Mutating a nanobody against a fungal AA1-like protein

The nanobody covers a patch of strands and loops, rich in aromatic side chains, on the AA1-like domain-containing protein of Amniculicola lignicola. Every structure and outcome here is computed, and none has been confirmed by experiment.

Target: MKSFITAALIATALAAPANLEKRRSGTVTVFNNANYGGGSASFTIDLASDNKCRTLPAGIAGQVSSVRLLPTNSYVYCQLSATTNCDTSQGSTWFFSVDVPNLASSDYAFDNRAQSIWCSDNGA

Starting nanobody: QVQLVESGGGSVQAGGSLRLSCAASGSTSSILLMAWFRQAPGKGREGVAVIGKRTVYADAVKGRFTISQDNAKNTLYLQMNSLKPEDTAMYYCAAIRRGSRFAPSSKDSNYNYWGQGTQVTVSS

Modelled complex:
Amino acid sequence: MKSFITAALIATALAAPANLEKRRSGTVTVFNNANYGGGSASFTIDLASDNKCRTLPAGIAGQVSSVRLLPTNSYVYCQLSATTNCDTSQGSTWFFSVDVPNLASSDYAFDNRAQSIWCSDNGA
Amino acid sequence: QVQLVESGGGSVQAGGSLRLSCAASGSTSSILLMAWFRQAPGKGREGVAVIGKRTVYADAVKGRFTISQDNAKNTLYLQMNSLKPEDTAMYYCAAIRRGSRFAPSSKDSNYNYWGQGTQVTVSS
């Protein structure tokens, strides 16, 4: 009796779709200090959403020195902008898909300038 | 399997204009986005502009260069206005493949496909 019930439950579990397309989502955290220190703000990135721009909270806008992208090895990439609406007219980073330990580095030159963040993926 | 071929380079005087073209052929459906890079003598290859979901320009060319694309013909363009001697370089077309984990950054190592380059020489 228990074996037939177990087989029926296994068949029900196998009817759950194999996750052939992993939902690409992640968390982006901006930090007040270099090397992921100080105050922070986190954003859940949902690549099914059409609105990919996030305005930084007033407590950290203009004070971002580092960024962490989780999970590692996601297809997510981001850009920081000096406007609140991801418009690049006042400056922006190029795109990055790795943690940024120091926005002051010559690769970015964007320390304490970010007012918004835009994230997307490479369509994988 | 993807081939990129640049054209439109040449010699111009400072203040002049050039329009570069890059024709993509082969498995072009695997191209996610395209970019222009340049390499001046004795320097590393640097990002000039990228076109994709968002357009990004290097600070040195912003306001003078315009990247554009004709997807129907798989052709990338770079309109170069108000040219300066500092713009003298070999200009390269580059592309990122779909499913790449790398961002369309200013780093040449992030790009999968490359053209042979076209020379731009700006005299004073």
């Amino acid at each position: 009796m228990k074996s037939f019930i177990t087989a029926a439950l296994i068949a029900t579990a196998l009817a759950a779709p194999a996750n052939l397309e992993k939902r690409r989502s992640g968390t982006v955290t901006v930090f007040n200090n270099a090397n992921y220190g100080g105050g922070s703000a986190s954003f859940t990135i949902d690549l099914a959403s059409d609105n990919k721009c996030r305005t930084l909270p007033a407590g950290i806008a203009g004070q971002v020195s580092s960024v962490r992208l989780l999970p590692t090895n996601s297809y997510v990439y981001c850009q920081l902008s000096a406007t609140t609406n991801c418009d690049t007219s006042q400056g922006s980073t190029w795109f990055f898909s790795v943690d940024v330990p120091n926005l002051a580095s010559s690769d970015y030159a964007f320390d304490n300038r970010a007012q918004s963040i835009w994230c997307s993926d490479n369509g994988a | 399997q993807v081939q990129l071929v640049e054209s439109g380079g040449g010699s111009v005087q400072a203040g002049g204009s050039l329009r570069l073209s890059c024709a993509a052929s082969g498995s072009t459906s695997s191209i996610l986005l395209m970019a222009w890079f340049r390499q001046a003598p004795g320097k590393g290859r640097e990002g000039v502009a990228v076109i994709g979901k968002r357009t990004v320009y290097a600070d040195a060319v912003k306001g003078r260069f315009t990247i554009s694309q004709d997807n129907a013909k798989n052709t990338l363009y770079l309109q170069m206005n108000s040219l300066k001697p500092e713009d003298t370089a070999m200009y390269y077309c580059a592309a990122i493949r779909r499913g790449s984990r790398f961002a369309p950054s200013s780093k040449d190592s992030n790009y999968n496909y490359w053209g042979q380059g076209t020379q731009v020489t700006v005299s004073s």

Numbering runs sequentially along each chain, with no antibody scheme. Each variant mutates the parent sequence, meaning the best nanobody so far. At the start, CDR2 rests on the target's Trp94, Phe95 and Trp118, while CDR3 reaches across its Tyr77, Ser97 and Asn122.

After mutating Val56 to Ala in CDR2, does predicted binding go down? No, it goes up, and this variant becomes the parent sequence. Alanine still lies against the target's Trp94 and Phe95. The binder's Thr55 and Pro104 gain backbone hydrogen bonds to the target's Gln79 and Trp94 respectively, although Lys53 gives up its salt bridge to the target's Asp121. The smaller side chain may let the loops settle closer.

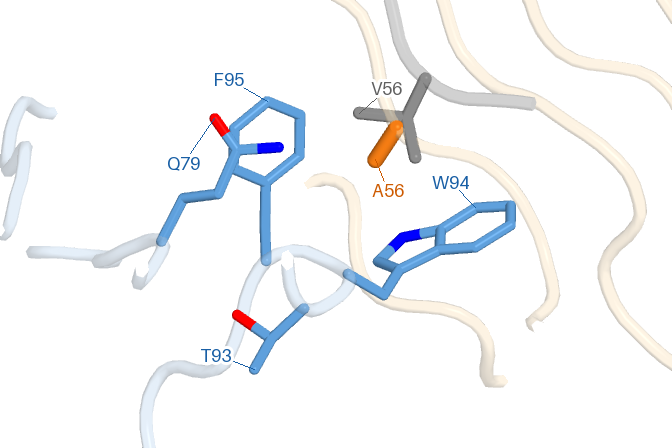
Val56 to Ala beside Trp94 and Phe95, with the old side chain gray, the new one orange and target residues blue. The close-ups each come from a single predicted structure, whose polar contacts are dashed; only those that persist from model to model count as bonds in the text.

If the binder carried Ala56 to Thr and, in CDR3, Tyr111 to Leu, would predicted binding strengthen? No, it would stay about the same, so the parent sequence stands. Thr56 keeps the aromatic contacts and hydrogen bonds to the target's Gln79, but the pose shifts and Thr55 loses its bond to that residue. Tyr111 only grazed the target's Trp94, and leucine finds no steady partner.

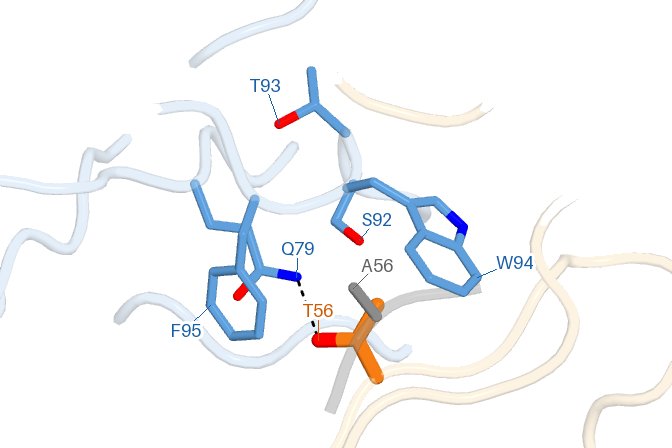
Ala56 to Thr near the target's Gln79, Trp94 and Phe95.

Does a variant with Tyr57 to His in CDR2 and Arg101 to Lys in CDR3 retain less predicted affinity than the parent sequence? Yes, it retains less. Either ring at 57 just brushes the target's Trp94. Arg101 lightly touched the target's Asn73, Tyr75 and Asn122, whereas lysine skims Ser74. Such faint contacts do little to explain the loss.

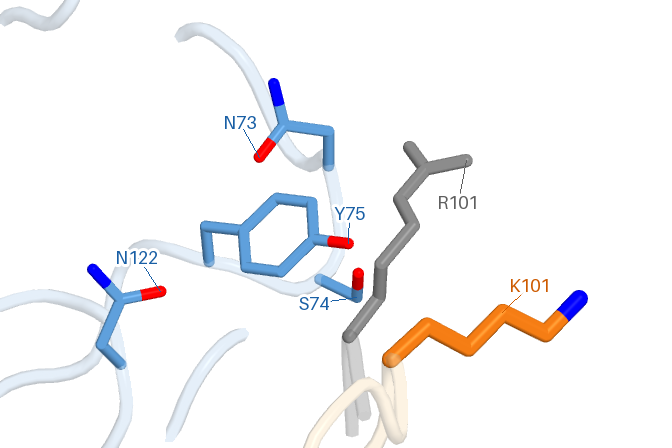
Arg101 to Lys near the target's Asn73, Ser74 and Tyr75.

With Thr55 to Ser in CDR2 and Arg101 to His, does modelled binding fall? Yes, it falls. Serine preserves the backbone bond to the target's Gln79, and histidine settles against its Tyr75. The contacts show no clear cause, and either mutation could be responsible.

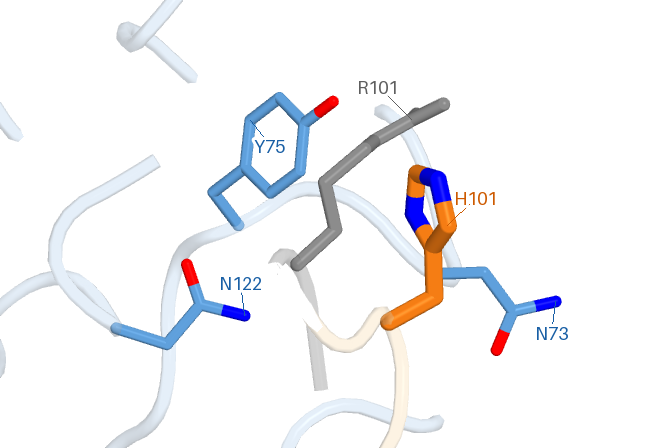
Arg101 to His near the target's Asn73 and Tyr75.

Would Arg54 to Leu in CDR2, together with Phe102 to Ser in CDR3, strengthen predicted binding? No, it would weaken sharply. Arg54 lies against the target's Phe95 and Trp118 while hydrogen bonding to Gln79 and the Cys86 backbone. Leucine keeps the aromatic contacts but cannot supply those bonds, a plausible cost. Ser102 retains the backbone bond to the target's Asn122.

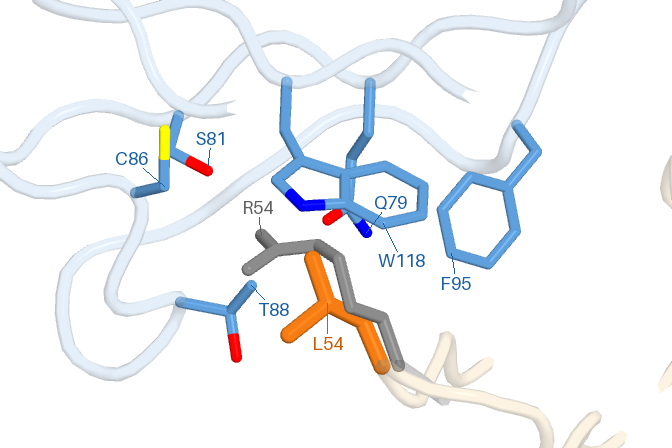
Arg54 to Leu among the target's Gln79, Cys86, Phe95 and Trp118.

Does the Val50 to Ile variant, altered in CDR2, hold less predicted affinity? Yes, far less. Valine sits against the target's Trp94 and Phe95, and with isoleucine the complex cannot be modelled reliably. Crowding by the extra carbon is possible, but remains a guess.

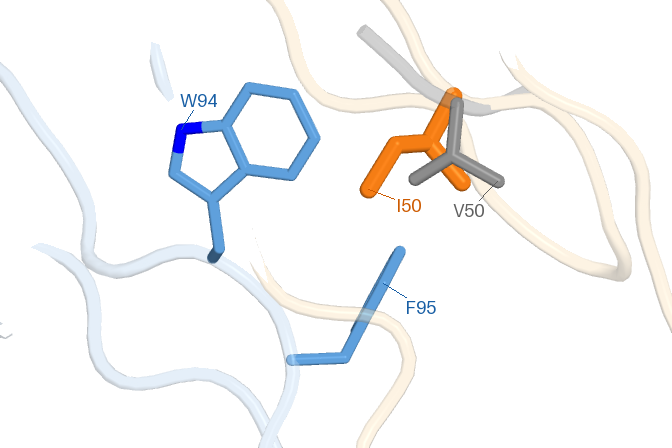
Val50 to Ile beside the target's Trp94 and Phe95.

After Arg54 to Val alone, does computed binding drop? Yes, steeply, and no dependable binding arrangement emerges. This isolates position 54: a short, branched side chain presumably cannot both span the target's aromatic rings and reach the polar groups beyond.

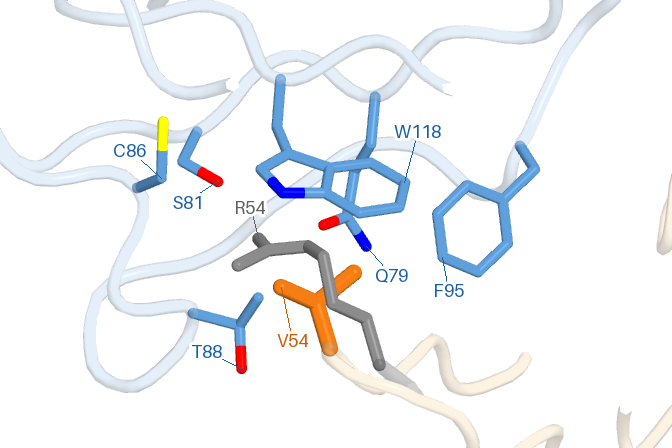
Arg54 to Val near the target's Gln79, Cys86 and Trp118.

If the binder carried Arg54 to Met and Tyr57 to Arg, would predicted binding improve? No, it would be much weaker. Methionine fits against the target's Cys86, Phe95 and Trp118 but lacks arginine's hydrogen bonds, and Arg57 stays peripheral. The binder's Pro104 and Ser105 also lose backbone bonds to the target's Trp94. Length alone seems insufficient at 54, though the second mutation clouds that reading.

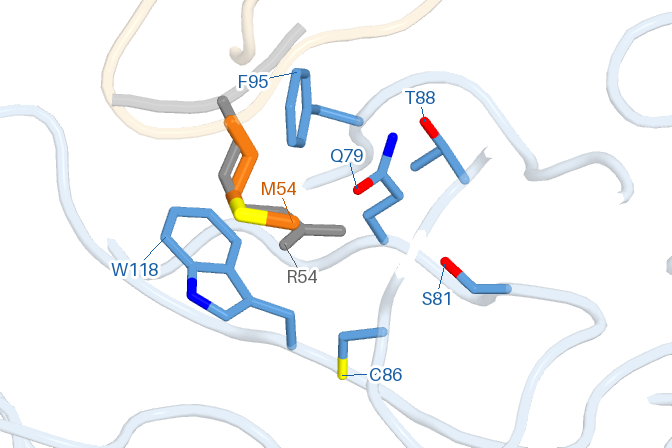
Arg54 to Met against the target's Cys86, Phe95 and Trp118.

Does a variant with Leu32 to Tyr in CDR1 and Arg54 to Phe retain less modelled affinity? Yes, much less. Leu32 rested on the target's Asn122, and tyrosine adds hydrogen bonds to Tyr77 and the Asp121 backbone. Phe54, however, loses arginine's hydrogen bonds and its contact with the target's Phe95, which likely outweighs those additions.

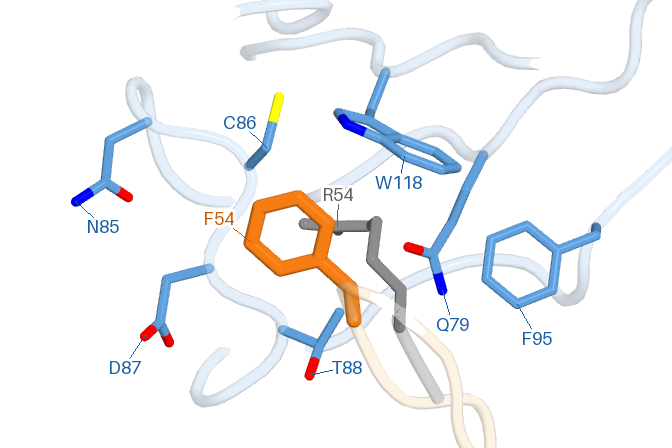
Arg54 to Phe near the target's Cys86, Asp87 and Trp118.

When Leu32 to Tyr is paired with Thr55 to Asp, does predicted binding decline? Yes, greatly. Here Tyr32 merely rests on the target's Asn122, and Asp55 loses the backbone bond to Gln79. A negative charge may disturb this part of CDR2, but the pair does not isolate it.

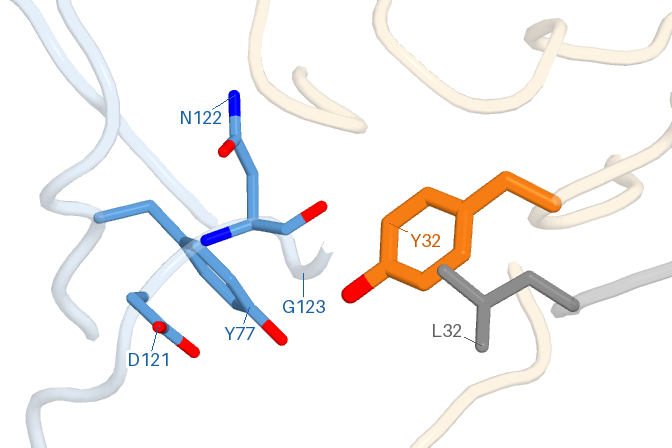
Leu32 to Tyr near the target's Tyr77 and Asn122.

Would Arg54 to Glu with Thr55 to Val make computed binding stronger? No, it would be far weaker, with no trustworthy placement of the binder. Glutamate reverses the charge and cannot donate a hydrogen bond to the target's Cys86 carbonyl, a likely problem. Valine's share is unknown.

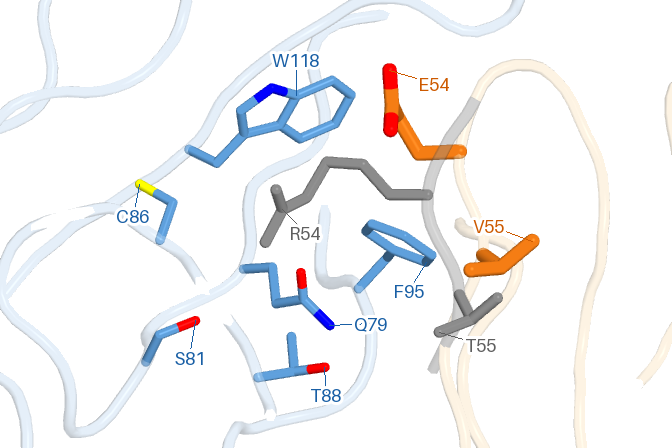
Arg54 to Glu and Thr55 to Val near the target's Gln79, Cys86 and Phe95.

Does combining Leu32 to Tyr with Ser106 to Pro in CDR3 leave less predicted affinity? No, it leaves about the same, and the parent sequence stays. Tyr32 bonds to the target's Tyr77 and Asp121 backbone, and proline, like serine, lies against Trp94. The binder's Ser105 loses its backbone bond to that tryptophan, so gains and losses may cancel.

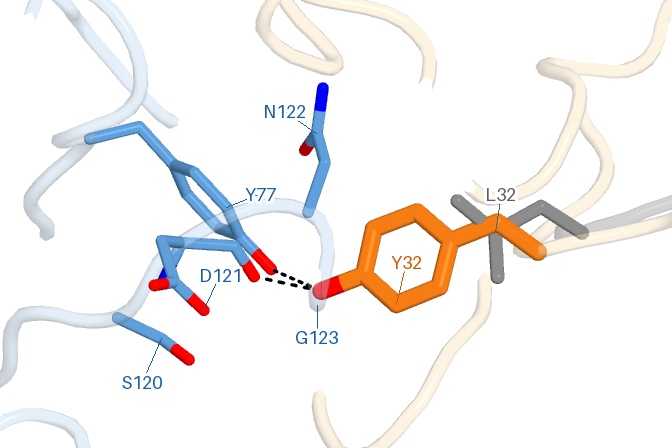
Leu32 to Tyr near the target's Tyr77, Asp121 and Asn122.

After Leu32 to Tyr and Phe102 to Leu, does modelled binding go down? No, it rises, and both mutations enter the parent sequence. Tyr32 nestles against the target's Tyr77 and bonds to it and to the Asp121 backbone. Leu102 keeps phenylalanine's backbone bond to the target's Asn122. Similar tyrosine bonds brought no net gain alongside Pro106, which hints that leucine helps without proving it.

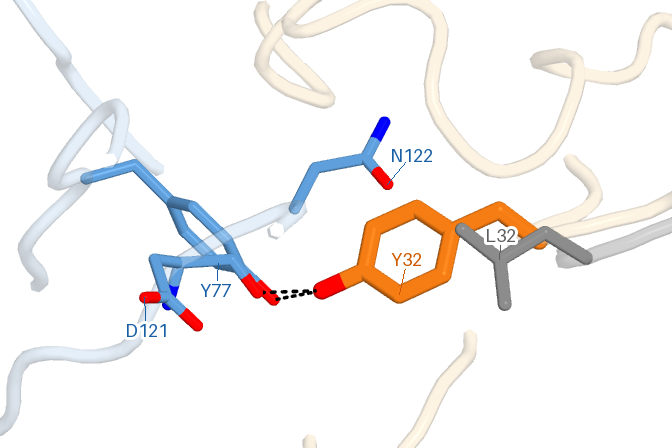
Leu32 to Tyr beside the target's Tyr77, Asp121 and Asn122.

If this parent sequence carried Arg101 to Thr, would predicted binding strengthen? No, it would weaken. Arginine now lies against the target's Tyr75, whereas threonine only skims that area. The long side chain probably provides useful reach.

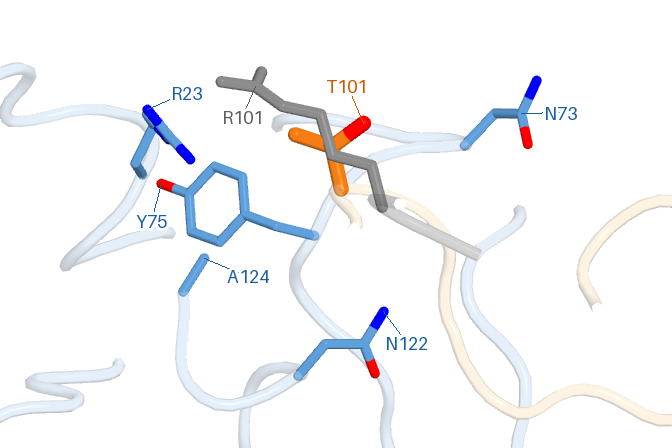
Arg101 to Thr near the target's Asn73, Tyr75 and Asn122.

Does a variant with Tyr32 to Trp and Val50 to Ile retain less computed affinity? Yes, it retains less. Tryptophan still contacts the target's Tyr77 and Asn122 but lacks tyrosine's hydrogen bonds, and Leu102 loses its bond to Asn122. Ile50 does fit against the target's Trp94 and Phe95 this time, so any crowding depends on context.

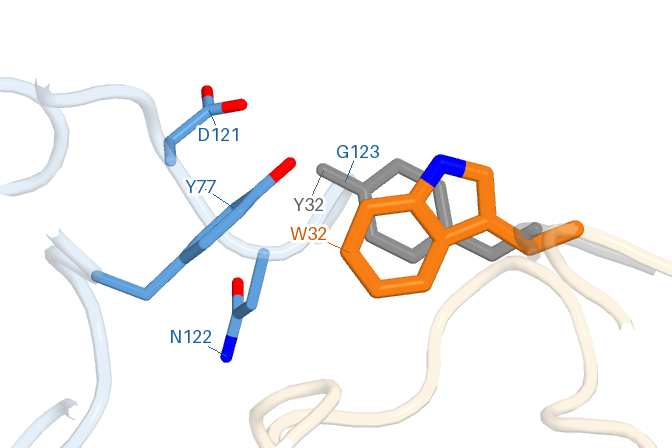
Tyr32 to Trp near the target's Tyr77 and Asn122.

With Tyr32 to Leu and, in CDR3, Ser100 to Thr, does predicted binding fall? No, it rises greatly, making this the parent sequence. The restored Leu32 touches the target's Tyr77 and Asn122 without hydrogen bonds, and Thr100 loses serine's bond to Asn122. Meanwhile the binder's Gly99 pairs backbones with Asn122, Arg98 meets the target's Gly123, and Leu33 meets its Phe95. The benefit may come from reseating the loops, though neither mutation can be credited alone.

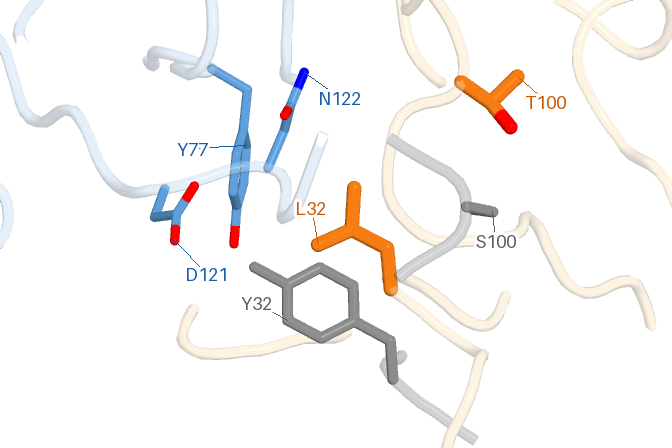
Tyr32 to Leu and Ser100 to Thr near the target's Tyr77 and Asn122.

This variant is the best overall. It differs from the start by Val56 to Ala, Ser100 to Thr and Phe102 to Leu, and is predicted to bind far better, with a confidently modelled interface.

Final nanobody: QVQLVESGGGSVQAGGSLRLSCAASGSTSSILLMAWFRQAPGKGREGVAVIGKRTAYADAVKGRFTISQDNAKNTLYLQMNSLKPEDTAMYYCAAIRRGTRLAPSSKDSNYNYWGQGTQVTVSS

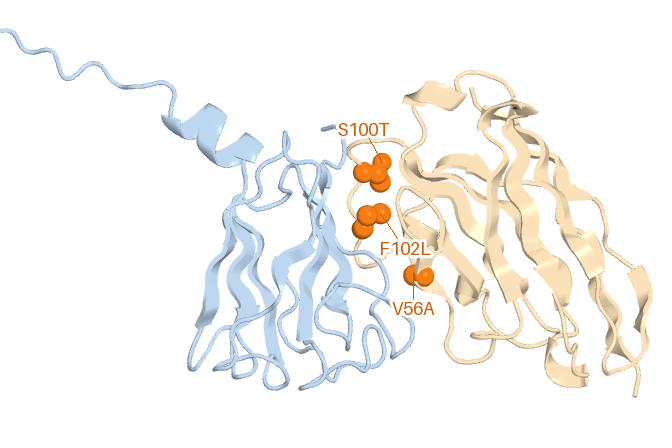
The final complex, target pale blue and binder pale orange, with side chains that differ from the start as orange spheres.

Against this target, the predictions favor arginine at binder position 54, spanning the target's Phe95 and Trp118 to bond with Gln79 and Cys86. They favor compact side chains, Val50 and Ala56, against the target's Trp94, and Thr55 with its backbone bonded to Gln79. In CDR3 they favor a long Arg101 and, in combination with Leu32, the pairing of Thr100 and Leu102. In that arrangement Leu102 lies against the target's Tyr77, Phe95 and Phe96, the loop pairs backbones with Phe95, Ser97 and Asn122, and the binder's Lys107 forms a salt bridge with the target's Asp107. They disfavor hydrophobic or acidic replacements at 54, isoleucine at 50 and shorter residues at 101, and cast doubt on aspartate at 55. Extra side-chain hydrogen bonds, like those of Tyr32, do not by themselves ensure better predicted binding.